The target is Skp1-related protein from *Caenorhabditis*, and the binder is a 63-residue minibinder.

Target: MTDEPMEPVKYFKLESKENTELKISALAAEQSGLLSKMVKHLDLSADYENMEPIPITNISEKTLVKVIEWCEKHKEDPMLEDRLPDPPVVVIPDWDQEFLQIDNVELFDLIVAVNYLNIQRLMNYACKKVALMGKGKSPEELRVIFGIPTDEEDAEMERAAAEKIKAEREAAAVNSH
Starting binder: MTREEALEEIARRVLRYFIALGDPSEEALEELARGMENPQRPRGPEVARAFRRALRRALRELR

Predicted starting complex, target first:
Amino acid sequence: MTDEPMEPVKYFKLESKENTELKISALAAEQSGLLSKMVKHLDLSADYENMEPIPITNISEKTLVKVIEWCEKHKEDPMLEDRLPDPPVVVIPDWDQEFLQIDNVELFDLIVAVNYLNIQRLMNYACKKVALMGKGKSPEELRVIFGIPTDEEDAEMERAAAEKIKAEREAAAVNSH
Amino acid sequence: MTREEALEEIARRVLRYFIALGDPSEEALEELARGMENPQRPRGPEVARAFRRALRRALRELR
Repeated sequence: MTDEPMEPVKYFKLESKENTELKISALAAEQSGLLSKMVKHLDLSADYENMEPIPITNISEKTLVKVIEWCEKHKEDPMLEDRLPDPPVVVIPDWDQEFLQIDNVELFDLIVAVNYLNIQRLMNYACKKVALMGKGKSPEELRVIFGIPTDEEDAEMERAAAEKIKAEREAAAVNSH
Repeated sequence: MTREEALEEIARRVLRYFIALGDPSEEALEELARGMENPQRPRGPEVARAFRRALRRALRELR
């Protein structure tokens, strides 16, 4: 049996890079500095079915779903103070530790989205997680974590790029005739 | 804000944790920064390039 809130829950539409419509509650949207500002300027008289979606065209559906999940879970969290230590003192709660158990590609995609949406608390948790991944690591291991090529790998990429450019020039020369 | 600018901000925040914790060591971080892109030969995926730039900046600022 749900113990419903005493007042109606308001929702907004978001539109992903793939043009997928996703919904987020008004309270959850307050966790995002960007969304809270955008919501202030919307016509709230429109019902959900007729509401124009807020375009978030630089964020994939997969990542935006993750963001909304977090915001809904944390929608009752107070906003962080403006003046925090740098780096902030952070203890990642158990739920958030599990939430952030994703592969590195997905994690960096998430953090980029969180930075764009200005979700300060999740940004702090995610950056702390990345920092903990680096604890005790050698420079070689850190290169792997962050995808930083060695000098040899850089040279290989340079050769491959030059060969691709050469091939494209040769193809373009043929087609221009 | 571009994706590359976002990745640089992420790297800056992570590096501040590294420096505050002292692990990885400053020597390890400087070694990670060495072998950086030649401006005439940019290398690596976007994440790695952004991280290198942020790392160099952070180490200079913190001395």

All structures and binding effects described here were computed by a model; none was measured in an experiment, and whether any of these designs really binds is unknown.

The first design carried the substitution M1S. M1 sat in the loop before the binder's helix 1 and made only slight contact with the target's N115. The design showed essentially no predicted change. S1 had no lasting contact with the target, which fits a chain end that contributed little in the first place. M1 was kept, since a substitution was carried forward only when its design was predicted to beat the parent sequence.

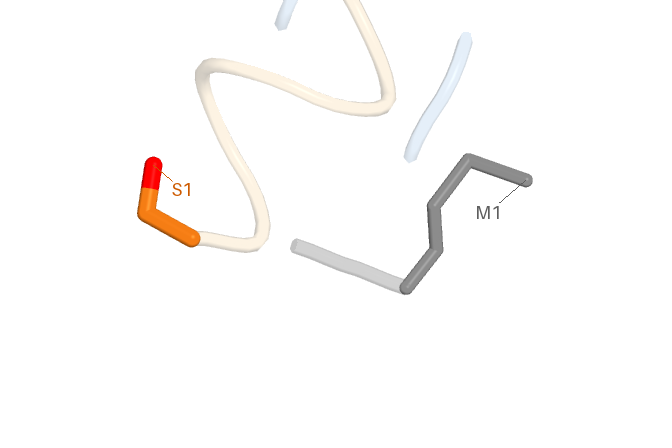
Close-up of M1S, with the old binder (gray side chain) laid onto the new pose (orange side chain); no target residue, which would be blue, is close enough to be drawn. Dashes in these pictures mark polar contacts in a single prediction; only those that persist from model to model count as bonds in the text.

The next design tested Y17E, in helix 1. Y17 lay against the target's P87, C127, K128 and A131, and its side chain hydrogen-bonded to the backbone of P88. The result was a large predicted loss, and the model reached no reliable placement for E17. A likely reason is that glutamate lacks the broad aromatic surface that tyrosine offered to this patch.

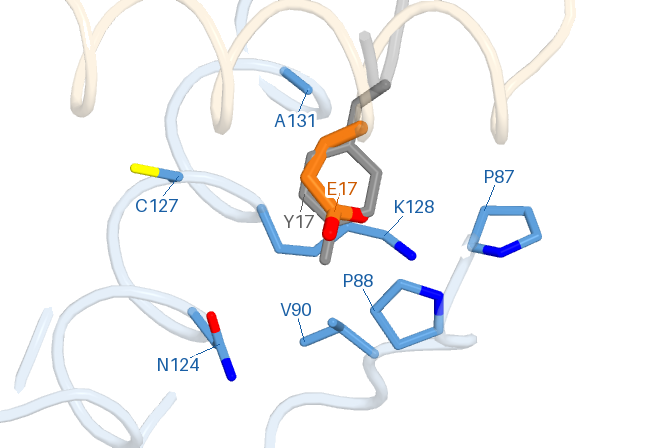
Close-up of Y17E near the target's P87, P88, V90, N124, C127, K128 and A131.

Three substitutions in helix 2 were then made together: E31A + Q40F + R43Y. E31 rested on the target's P139, Q40 had no lasting contact, and R43 paired its charge with E158 while also touching D154. This design brought a large predicted gain and became the parent sequence. The binder shifted on the target. A31 now met P139 and L142, F40 covered F108 and V112, and Y43 packed against D109 and V112 with a hydrogen bond to D109. The shift cost R3 its salt bridge with D109. The new aromatic contacts probably helped, but the three changes cannot be credited separately.

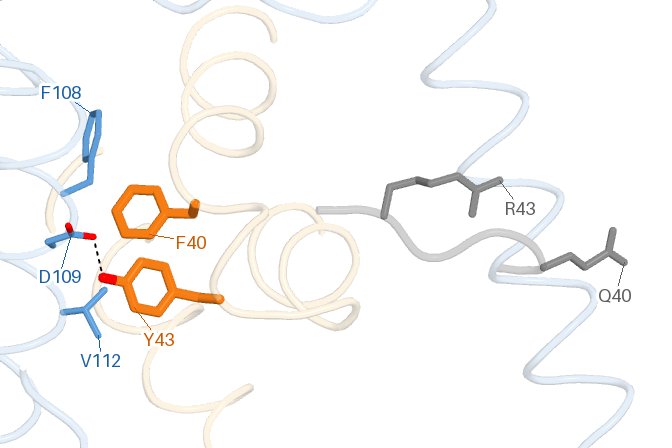
Close-up of Q40F and R43Y, with the old binder laid onto the new pose, near the target's F108, D109 and V112.

On this new parent sequence came L21V + L32P + R52Q, one substitution in each helix. L21 packed against the target's A131, L132 and K135, with its backbone hydrogen-bonded to K135; L32 packed on L142 and F146; R52 had no lasting contact. A large predicted loss followed, with no dependable placement for any of the three new residues. Proline within helix 2 may well have disturbed the helix, though the design does not separate its effect from the others.

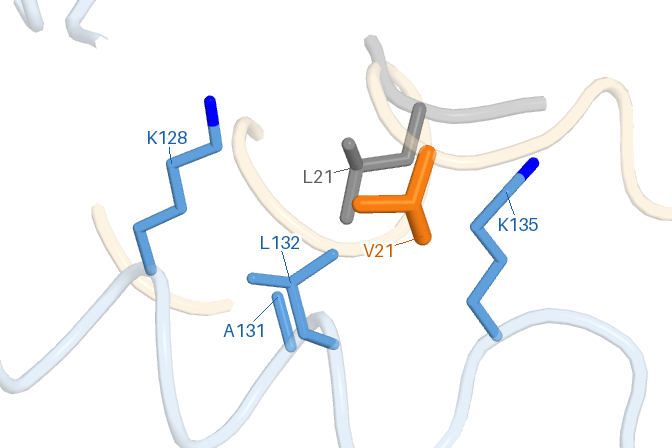
Close-up of L21V, with the variant laid onto the earlier design's pose, near the target's K128, A131, L132 and K135.

F40Y added a single hydroxyl to the aromatic ring in helix 2 that packed on the target's F108 and V112. For so small a change, the predicted loss was large. Y40 still touched both residues, while Y43 lost its hydrogen bond to D109 and the A6 backbone lost its own to N115. The hydroxyl may have been poorly suited to a greasy patch, but the local contacts alone do not explain the size of the drop.

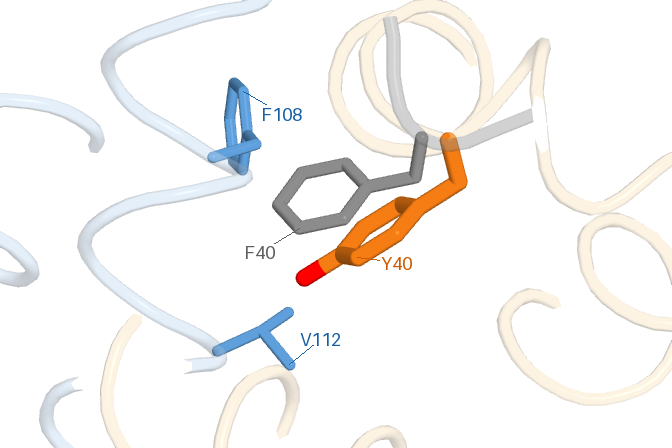
Close-up of F40Y near the target's F108 and V112.

R34I replaced a charged residue in helix 2 that had no lasting contact with the target. The model again gave a large predicted loss. I34 only grazed R143, and Y43 no longer packed on D109, although nothing in the contacts clearly links that to position 34. The cause remains open.

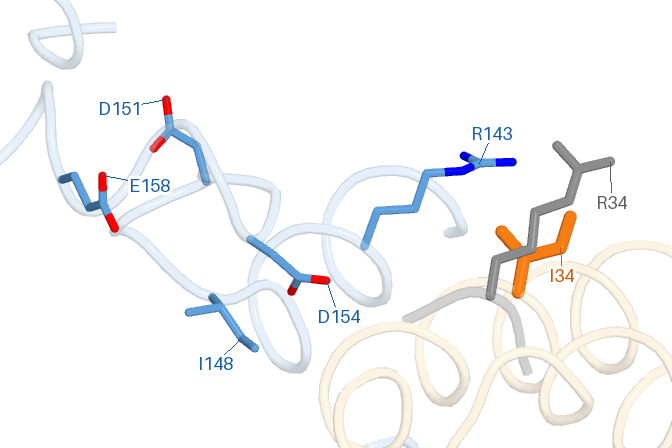
Close-up of R34I near the target's R143, I148, D151, D154 and E158.

L21S was tried alone. In helix 1, L21 packed on the target's A131, L132 and K135, and its backbone hydrogen-bonded to K135. The predicted loss was large, and S21 could not be placed with confidence. Serine is smaller and more polar than leucine, so it probably could not fill the same greasy contact.

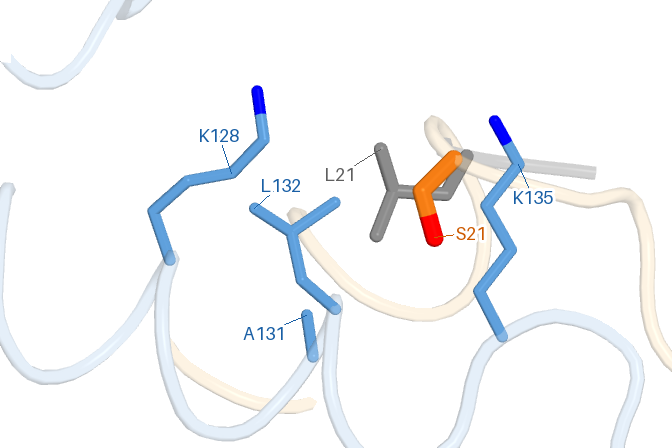
Close-up of L21S near the target's K128, A131, L132 and K135.

Another design combined R13W + V14I + Y43M. In helix 1, R13 packed on the target's P87, M123 and C127 and hydrogen-bonded to Q120 and N124, while V14 packed on C127 and V130. In helix 2, Y43 packed on D109 and V112 and hydrogen-bonded to D109. Binding was expected to suffer a large loss, and none of the new side chains had a trustworthy position. Tryptophan and methionine would be poor substitutes for the polar contacts of R13 and Y43, but the shares of the three changes cannot be told apart.

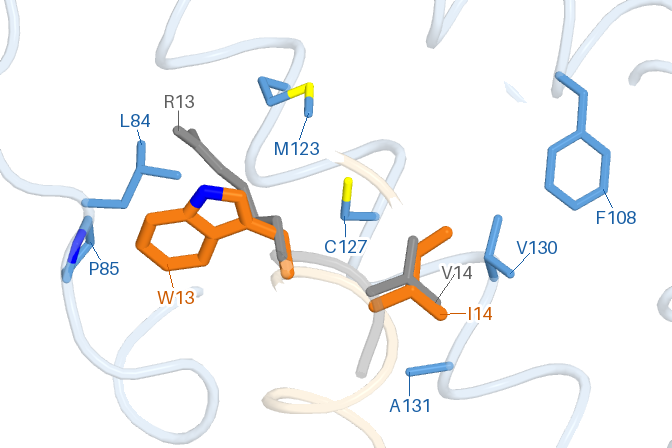
Close-up of R13W and V14I near the target's L84, P85, F108, M123, C127, V130 and A131.

R13K kept the positive charge at position 13, where arginine packed on the target's P87, M123 and C127 and hydrogen-bonded to Q120 and N124. Even so, the predicted loss was large. K13 held the packing and the hydrogen bond to N124, and it gained a salt bridge with D86, but the bond to Q120 was gone and R12 lost its own salt bridge with D86. Lysine has fewer hydrogen-bonding groups than arginine, which may be why it could not serve both polar neighbors.

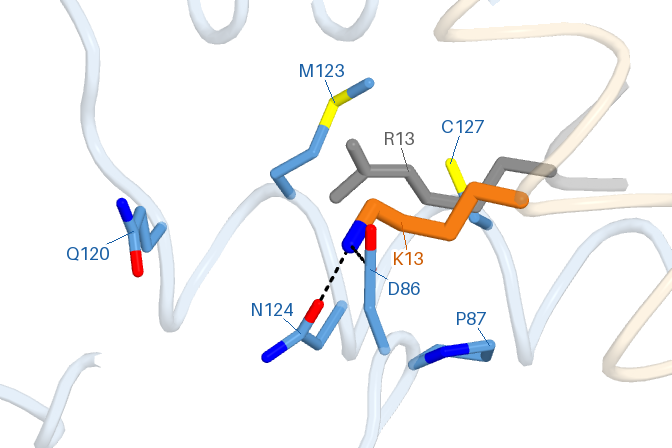
Close-up of R13K near the target's D86, P87, Q120, M123, N124 and C127.

G35F put a large aromatic side chain in helix 2, where glycine had made only slight contact with the target's F146. The outcome was a large predicted loss, despite new packing of F35 on L142 and I148. Meanwhile L32 lost its contact with F146 and Y43 its contact with V112. The added bulk probably disturbed better-placed neighbors.

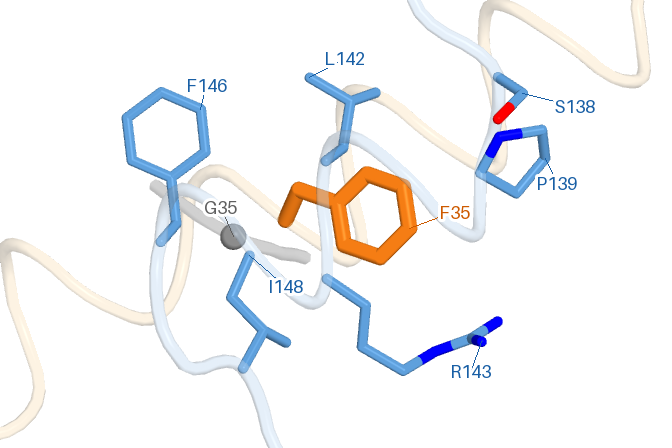
Close-up of G35F near the target's S138, P139, L142, R143, F146 and I148.

The next design joined R16V + A28E + R52M. R16, in helix 1, packed on the target's P87 and hydrogen-bonded to the backbone of D86; A28, in helix 2, lightly touched P139 and L142; R52, in helix 3, had no lasting contact. It scored as a large predicted loss. The binder shifted, V16 kept only faint contact with D86 and P87, E28 and M52 made no lasting contacts, and Y43 lost its packing on D109 and V112. Valine cannot replace arginine's polar contact, but the loss belongs to the set as a whole.

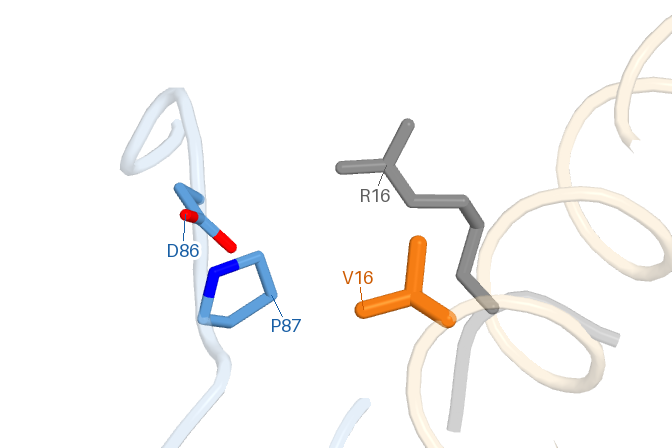
Close-up of R16V, with the old binder laid onto the new pose, near the target's D86 and P87.

A28G removed one methyl group from helix 2, where A28 made slight contact with the target's P139 and L142. The predicted loss was large, yet G28 touched the same two residues just as lightly, and R34 and R41 even gained polar contacts. The interface therefore does not explain the result; a possible reason is that glycine makes a helix more flexible than alanine does.

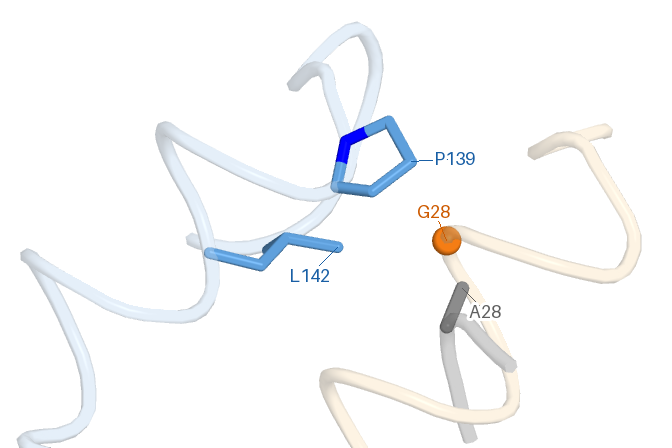
Close-up of A28G near the target's P139 and L142.

R13Q + R16K + F40N changed two helix 1 arginines and the helix 2 phenylalanine. R13 packed on the target's P87, M123 and C127 and hydrogen-bonded to Q120 and N124; R16 packed on P87 and hydrogen-bonded to the backbone of D86; F40 packed on F108 and V112. This design also met a large predicted loss, with a shifted pose. Q13 kept only M123 and C127, K16 formed a salt bridge with D86, and N40 had no lasting contact. Small, polar asparagine was probably a poor match for F108 and V112, though the three effects remain mixed.

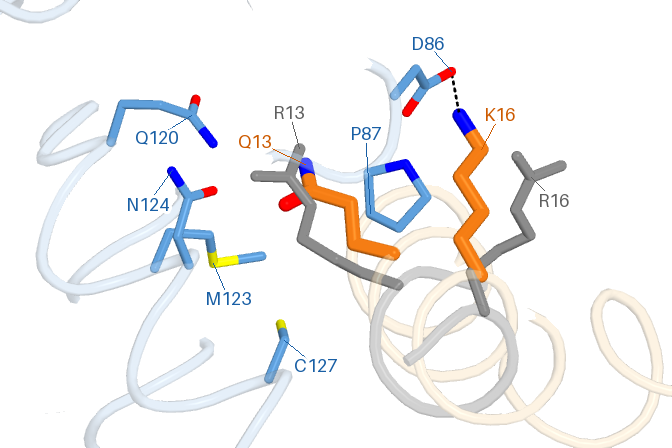
Close-up of R13Q and R16K near the target's D86, P87, Q120, M123, N124 and C127.

Y17E was then tested on the newer parent sequence, where Y17 packed on the target's P87, V90, N124, C127 and K128 and its side chain hydrogen-bonded to the backbone of P88. The predicted loss was large here as well. This time E17 was placed, touching V90 and forming a salt bridge with K128. That added charge pair apparently did not make up for the lost aromatic packing.

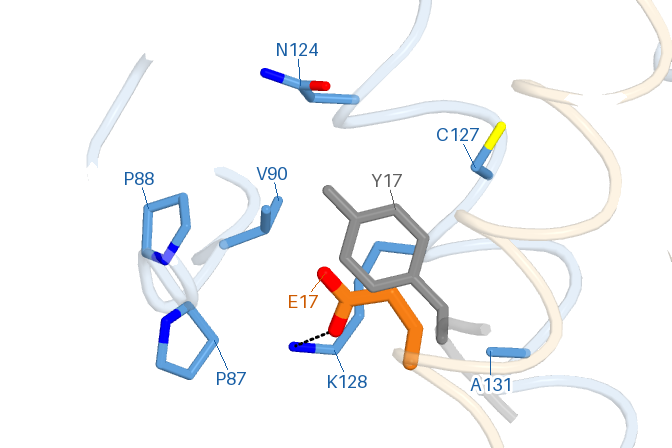
Close-up of Y17E near the target's P87, P88, V90, N124, C127, K128 and A131.

P39A changed a helix 2 residue that packed on the target's F108. It gave a plain predicted gain, and the design became the new parent sequence. A39 still packed on F108, and Y43 added a hydrogen bond to the backbone of D109 to the one it already had with that residue. Alanine suits a helix better than proline, which may have helped helix 2 hold its shape.

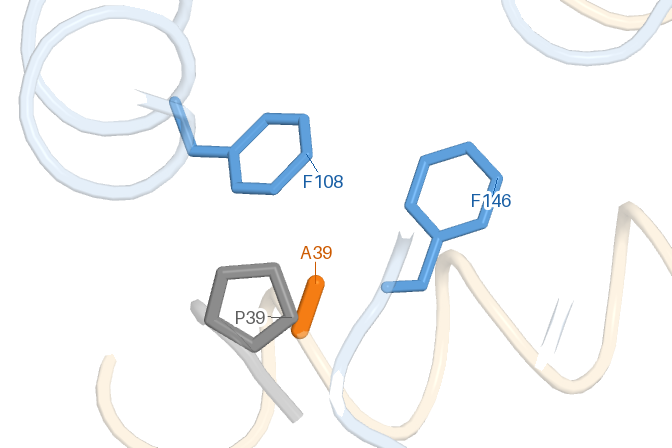
Close-up of P39A near the target's F108 and F146.

L32V shortened a helix 2 side chain that packed on the target's L142 and F146. The change led to a large predicted loss. V32 kept its contact with L142 but not with F146, probably because valine is too short to cover both.

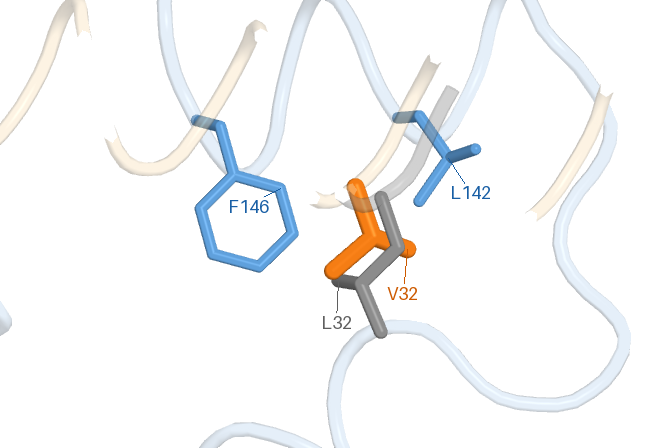
Close-up of L32V near the target's L142 and F146.

The best design overall was therefore the P39A one, which differs from the starting binder by E31A + P39A + Q40F + R43Y and shows a large predicted gain over it.

Final binder: MTREEALEEIARRVLRYFIALGDPSEEALEALARGMENAFRPYGPEVARAFRRALRRALRELR

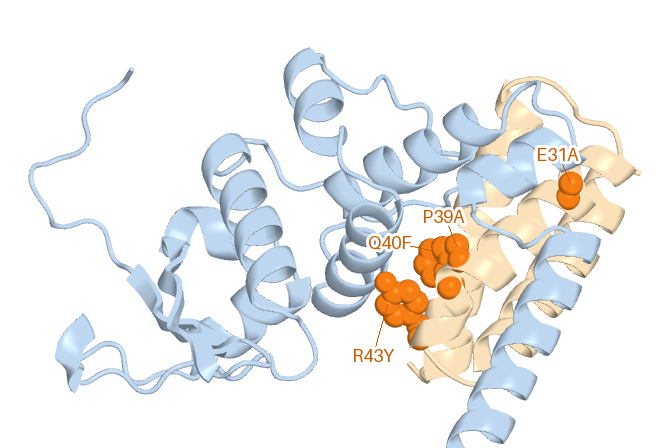
The whole final complex, with the target in pale blue, the binder in pale orange and the side chains that differ from the start as orange spheres.

For this target, the predictions favor a binder whose first two helices carry the interface. In helix 1, position 17 wants a tyrosine, which can both cover the patch around P87 and C127 and hydrogen-bond to the backbone of P88; glutamate failed there in both settings, even with a salt bridge to K128. Position 13 wants arginine, since lysine alone was predicted to be much worse. Position 21 wants a greasy side chain such as leucine against A131 and L132, and serine is one to avoid.

In helix 2, position 32 wants the full length of leucine to reach both L142 and F146. Position 40 wants phenylalanine against F108 and V112, without even an added hydroxyl. Tyrosine at 43 looks useful beside D109 and V112, but it was only ever changed along with other residues, so its own share is uncertain; the same holds for R16 and V14 in helix 1. Position 39 favors alanine over proline. Alanine at 28, glycine at 35 and arginine at 34 are also best left alone, though their contacts are too slight to say why with confidence. The chain end at M1 appears free to vary, at least to serine.